Q: Which surface of the target does the binder cover? The target is small ribosomal subunit protein bS6 from Eubacteriales, and the binder is a 91-residue minibinder.

Target sequence: MSRKYELLYALSTAISDDAIETLNQKIQDLISSQAKIDKVDVWGRRRLAYEINDETEGYFVLINFESEPDFPLEINRVLKITDNVLRYLVTTVKE

Starting binder: NLSREELERKYEEYKELLLKLFEEKVEKELGGEEAERLIKKRKGALRRHFKKIRKDPSLMRRFVDIMSRQDLNSPEFDPDNVVMVVNQLAQ

Structure prediction before any mutation:
Amino acid sequence: MSRKYELLYALSTAISDDAIETLNQKIQDLISSQAKIDKVDVWGRRRLAYEINDETEGYFVLINFESEPDFPLEINRVLKITDNVLRYLVTTVKE
Amino acid sequence: NLSREELERKYEEYKELLLKLFEEKVEKELGGEEAERLIKKRKGALRRHFKKIRKDPSLMRRFVDIMSRQDLNSPEFDPDNVVMVVNQLAQ
Repeated sequence: MSRKYELLYALSTAISDDAIETLNQKIQDLISSQAKIDKVDVWGRRRLAYEINDETEGYFVLINFESEPDFPLEINRVLKITDNVLRYLVTTVKE
Repeated sequence: NLSREELERKYEEYKELLLKLFEEKVEKELGGEEAERLIKKRKGALRRHFKKIRKDPSLMRRFVDIMSRQDLNSPEFDPDNVVMVVNQLAQ
């Protein structure tokens, strides 16, 4: 049974803009491989609550998607070991 | 689903739980006076964000929902990821 999810992630801004775009595309490709992307909302550069690896900002992206319940586990597994992903959280969306 | 009173109770419980988990992580990683200083600074920022969230029932419900769906026993759980979301909700 497909469910609605929301993924928010923050990418390092210490890498080039081209590298950020390449990484963002790889993440979107991962999600689209097993999910239907409903919306990609690029928030851009925003301050972090506190420094992460001496970085004070992140490149934030919000993705709404629909997938089987097992897929968020795969997203977590991949993003945990993906260089330059500072933070990420997948949550369920009501409705 | 939750009455306003139940929402506020869950919110306070989850807020204190997140702060505790964050503190435990920092103490485990750093220890000593360095941990105490970092905890004080980061908790101050978090408490300011929670003050903003507390004023808006829809934000409180969002935070409670997020916390209620976390598997706190999972190796994938990281309080810093939830802290990121709290910070963004308060923007």

A: It covers a face of the target's β-sheet and an adjoining loop. Binder helix 4 lies across target L8, W43, F60 and R87 to L89. Helix 3 reaches target E6, T91 and T92, while helices 1 and 2 meet the loop at target Y50. All structures here are computed, so every effect on binding is a prediction, not a measurement.

Q: Call the best design so far the template. Where does the binder substitution R42→V land relative to it?

A: On par, as predicted, so the template stays. Valine in helix 2 rests against target Y50 as arginine does, suggesting that the charge is dispensable. Binder L38 gains contact with that ring while binder V83 loses it.

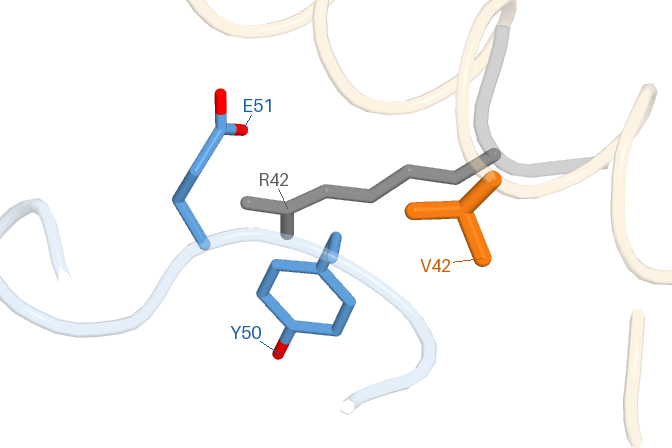
R42→V near target Y50 and E51, with the old side chain gray, the new one orange and target residues blue. Each close-up shows one of several predicted models, with close polar atoms joined by dashes; the text goes by what most predictions agree on, which may be fewer bonds.

Q: Is F22→Y favourable or unfavourable for binding?

A: Neither; it looks neutral in the prediction and is not kept. Phenylalanine in helix 1 lies against target Y50, whereas tyrosine only grazes it, so this contact seems to matter little.

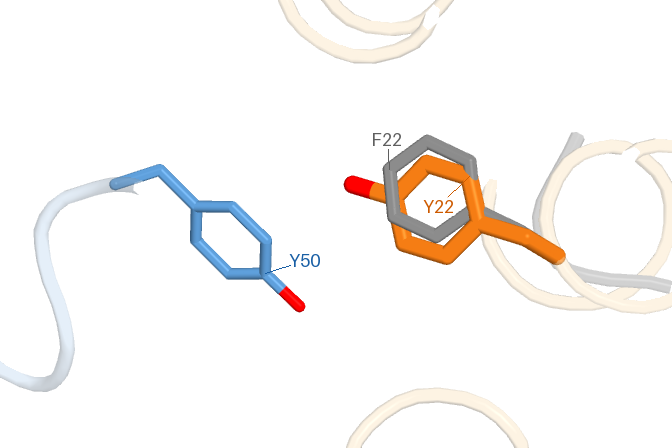
F22→Y beside target Y50.

Q: Should E76→D be considered a gain-of-binding substitution?

A: Yes, it is predicted to gain binding and joins the template. Glutamate in this binder loop only brushes target N76, K80 and Y88. Aspartate settles against N76, although binder I66 loses target T91. The shorter side chain may fit more neatly while keeping the same charge.

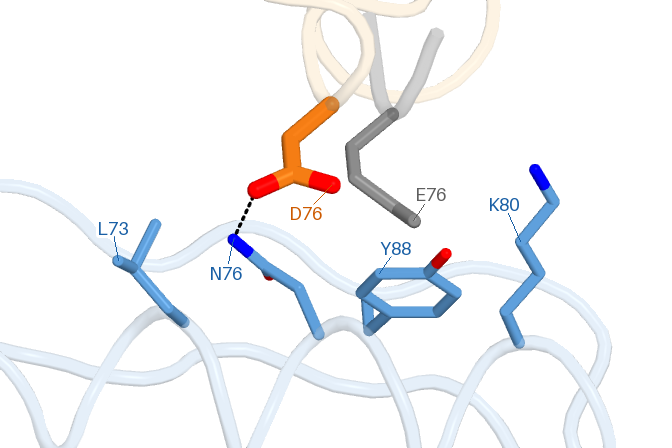
E76→D with target L73, N76, K80 and Y88.

Q: Do L46→F and Q88→A together render the binder less effective?

A: No, more effective by prediction, and both are carried forward. In helix 2, leucine has no lasting target contact, but phenylalanine reaches target Y50. In helix 4, alanine keeps glutamine's packing against target W43 and F60, while a hydrogen bond to the target R47 backbone gives way to one from alanine's own backbone to target R46. Aromatic packing and a closer helix fit are both plausible, but neither substitution can be credited alone.

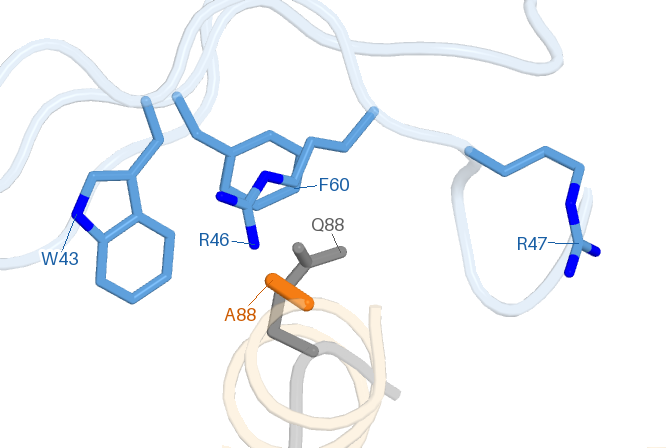
Q88→A among target W43, R46, R47 and F60.

Q: Where does M84→A land relative to the template?

A: Above it in predicted binding, making this the new template. Methionine in helix 4 touches target L48, I52, F60 and R87. Alanine keeps only R87, and binder Q70 gains a hydrogen bond to target T91. Reduced packing does not explain a gain, though less bulk may let the binder seat better.

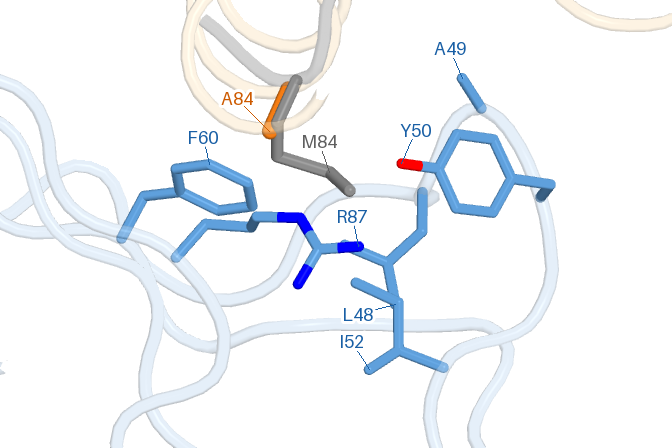
M84→A with target L48, I52, F60 and R87.

Q: Is V83→A favourable or unfavourable?

A: Strongly unfavourable in the prediction, so valine stays. It only skims target A49 and Y50, and alanine makes no stable contact. Binder A45 loses target Y50, and the binder Q70 hydrogen bond disappears. Valine's own contacts hardly explain so large a drop; it may brace helix 4 within the binder.

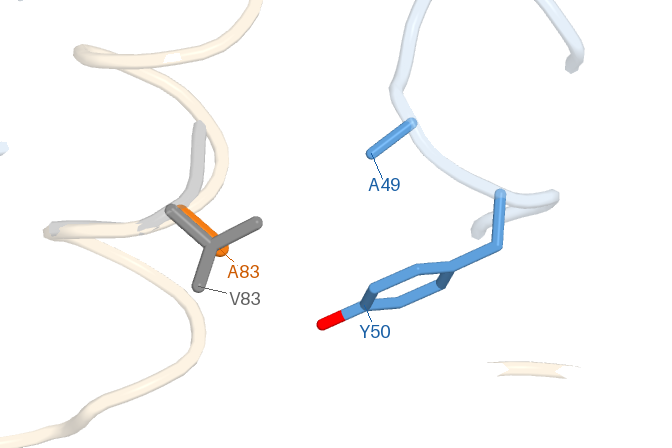
V83→A near target A49 and Y50.

Q: Does R42→F count as a gain-of-binding design?

A: No, it loses a great deal of predicted binding. Arginine lies against target Y50, albeit near the like charge of target R87. Phenylalanine finds no steady partner, and binder A45 and F46 lose Y50 as binder F22 and L38 pick it up. Since valine is tolerated in the earlier template, the rigid ring is a likelier cause than the missing charge.

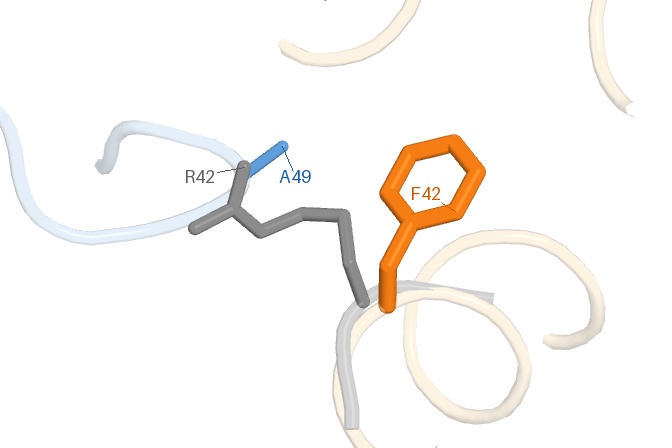
R42→F near target A49, with the old binder laid onto the new pose.

Q: Does A84→Y make the binder less effective?

A: Yes, far less effective, according to the prediction. Alanine touches just target R87, while tyrosine adds target L48, Y50 and I52 and a hydrogen bond to the Y50 backbone. Binder A45, however, loses Y50. A large side chain may wedge the loop and binder out of their preferred fit, despite the added contacts.

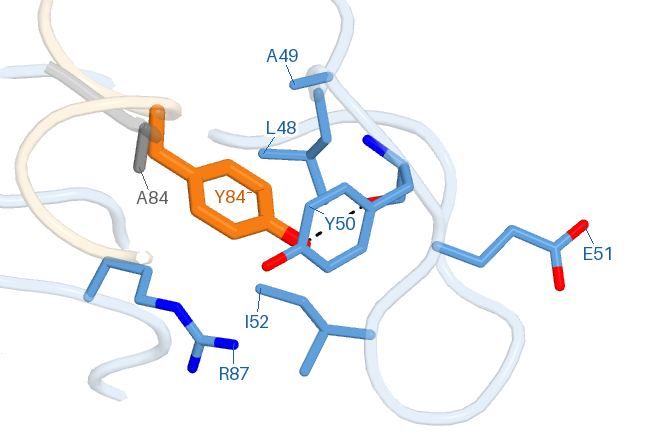
A84→Y among target L48, Y50, I52 and R87.

Q: Where does a design with D80→Q and N87→M land?

A: Far below the template in modelled binding. In helix 4, aspartate hydrogen-bonds to target Y50 and packs against it and target R87; glutamine offers only a hydrogen bond to R87. Methionine keeps asparagine's contact with target A49 but loses its hydrogen bond to the target R47 backbone. Either loss could be responsible.

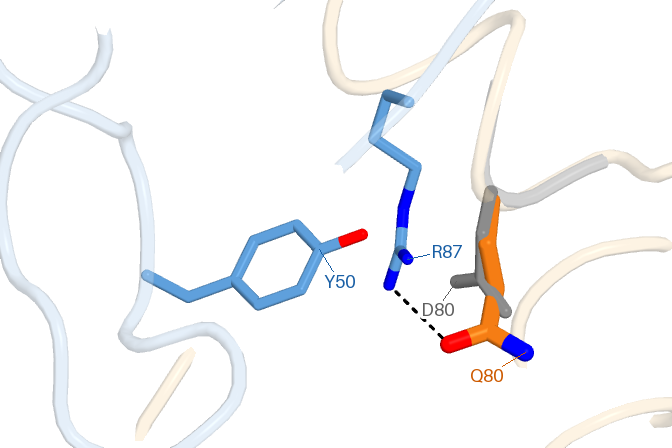
D80→Q with target Y50 and R87.

Q: Is R62→Y favourable or unfavourable for binding?

A: Neither; predicted binding is about the same, and the template is unchanged. This helix 3 arginine forms a salt bridge with target E6 in the starting design but has no persistent contact in the template. Tyrosine scarcely reaches E6, so little is traded.

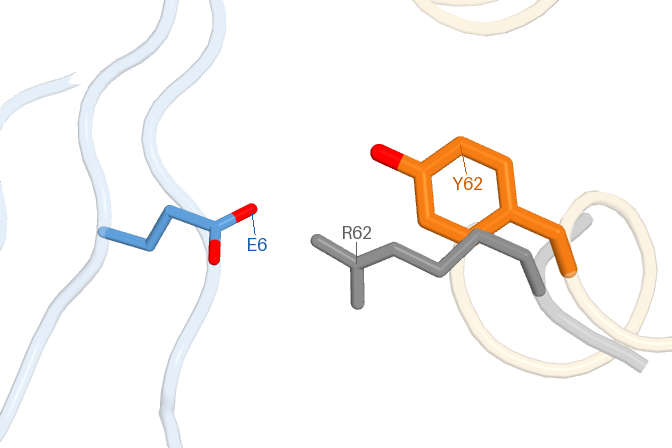
R62→Y near target E6.

Q: Should D80→E with A84→R be considered a gain of binding?

A: No, the pair is predicted to lose binding heavily. In the template, binder D80 engages target Y50 and R87, and binder A84 also meets R87. The new design cannot be placed reliably on the target, so its contacts are unknown. Crowding and repulsion between the new arginine and target R87 are only possibilities.

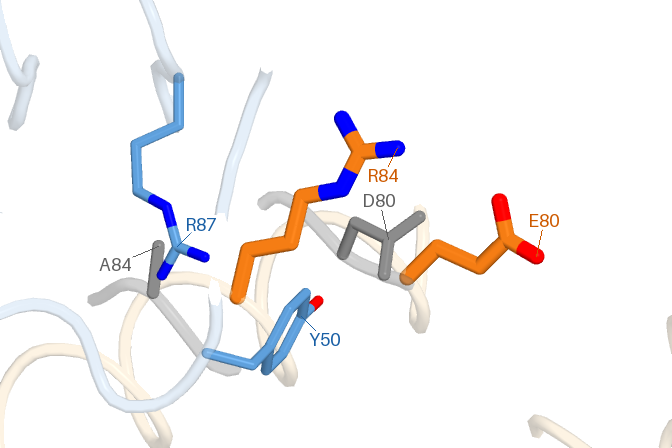
D80→E and A84→R with target Y50 and R87.

Q: Do R69→A and N87→M leave the binder less effective?

A: Yes, less effective in the prediction. Arginine in helix 3 lies along target T91 and K94, despite the lysine's like charge, while alanine only brushes target T91 and T92. Methionine again keeps target A49 and gives up the hydrogen bond to the target R47 backbone. Both designs containing N87→M fare worse, but neither isolates it.

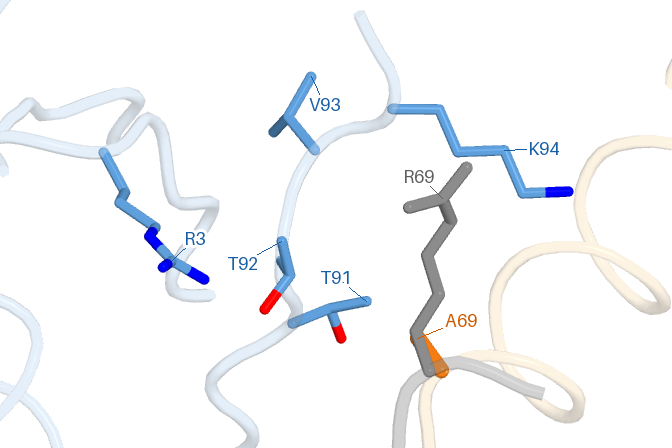
R69→A near target T91, T92 and K94.

Q: Where does A88→Y stand against the template?

A: Far below it in computed binding. Tyrosine keeps alanine's contacts with target W43 and F60, adds target L8 and hydrogen-bonds to W43. The backbone hydrogen bond to target R46 is lost, however, suggesting that the ring props this end of helix 4 away from the sheet.

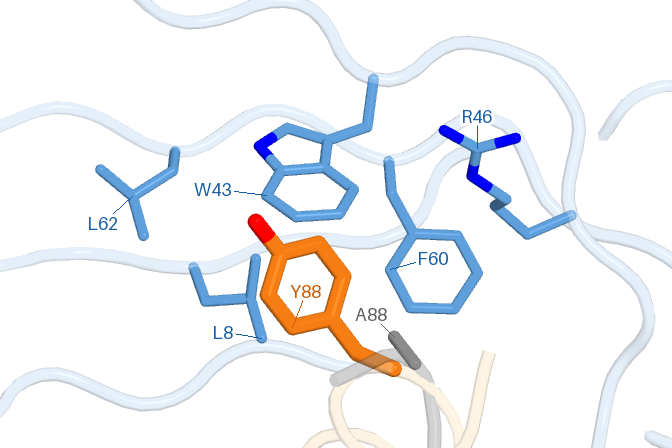
A88→Y among target L8, W43, R46 and F60.

Q: Is D80→L favourable or unfavourable?

A: Unfavourable for predicted binding. Leucine still packs against target Y50 and R87, and its backbone hydrogen-bonds to Y50, but binder A45 and F46 lose that ring. Aspartate's short, charged side chain probably suits a site between a tyrosine and an arginine better than a hydrocarbon does.

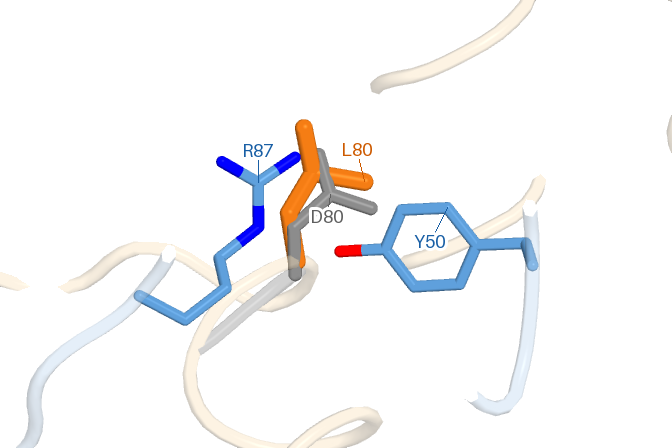
D80→L with target Y50 and R87.

Q: Is A88→L a gain-of-binding substitution?

A: No, a large loss of binding is expected. Leucine touches target L8 and R46 as well as W43 and F60 but, like tyrosine, forfeits alanine's backbone hydrogen bond to R46. Binder L89 also loses target W43. Hydrophobic as this patch is, it seems to leave little room for bulk.

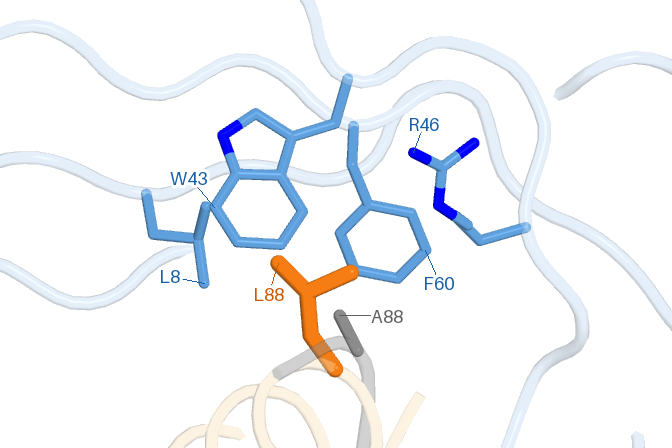
A88→L among target L8, W43, R46 and F60.

Q: Does H49→L render the binder less effective?

A: No, it is predicted to be more effective and becomes the template. Neither histidine nor leucine at this helix 2 position holds a contact with the target, so the interface offers no explanation. Leucine favours helices and might stabilize the binder itself.

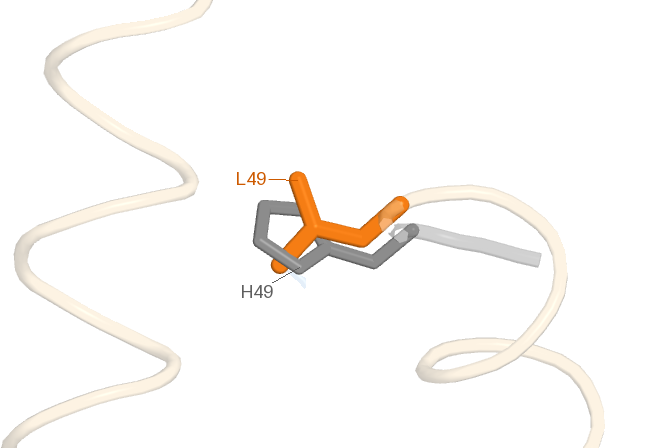
H49→L, with no target residue close enough to be drawn.

Q: Where does V82→D land relative to the template?

A: Below it in predicted binding, so valine stays. Valine in helix 4 rests on target L89, which aspartate hardly touches, and binder R69 and Q70 lose their hold on target T91. A carboxylate is probably a poor partner for that nonpolar leucine.

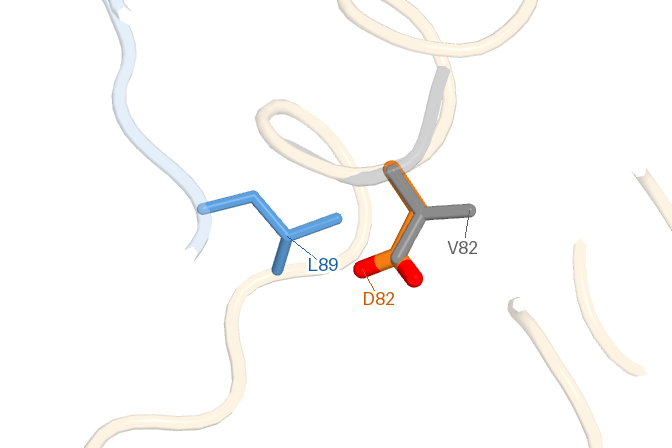
V82→D beside target L89.

Q: Which design is best overall?

A: The one carrying L46→F, H49→L, E76→D, M84→A and Q88→A. Its predicted binding is far better than the starting binder's, and its interface is modelled with confidence.

Final binder: NLSREELERKYEEYKELLLKLFEEKVEKELGGEEAERLIKKRKGAFRRLFKKIRKDPSLMRRFVDIMSRQDLNSPDFDPDNVVAVVNALAQ

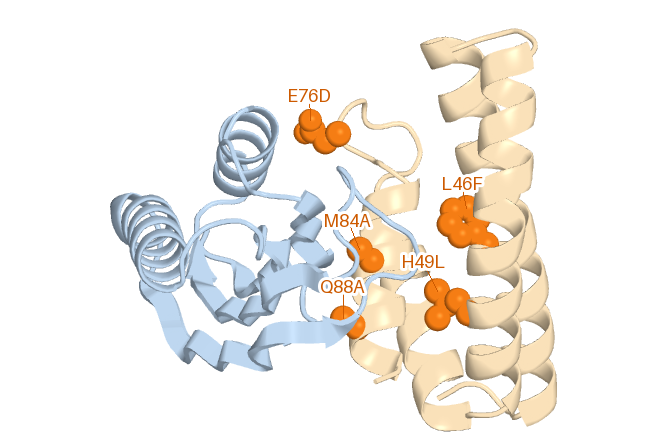
The final complex, with the target pale blue, the binder pale orange and side chains that differ from the start as orange spheres.

Q: What does this target want from a binder?

A: The predictions favour a helix lying close against the sheet, with alanine at binder position 84, facing target R87, and at 88, facing target W43 and F60. Nonpolar binder V82 and V85 cover target L89, and binder V83 is worth keeping despite its scant contact.

Around them, the favoured design uses short polar side chains. Binder D80 engages target Y50 and R87, binder D76 meets target N76, and binder N81 and N87 hydrogen-bond to the backbones of target Y88 and R47, respectively. From helix 2, binder R42, A45 and F46 gather around target Y50, and leucine is preferred to histidine at binder position 49. Binder positions 22 and 62 tolerate tyrosine without benefit.

The predictions disfavour bulky side chains at binder positions 84 and 88, phenylalanine at 42, aspartate at 82, alanine at 83 and replacement of D80. On this surface, a close fit appears to count for more than added contacts.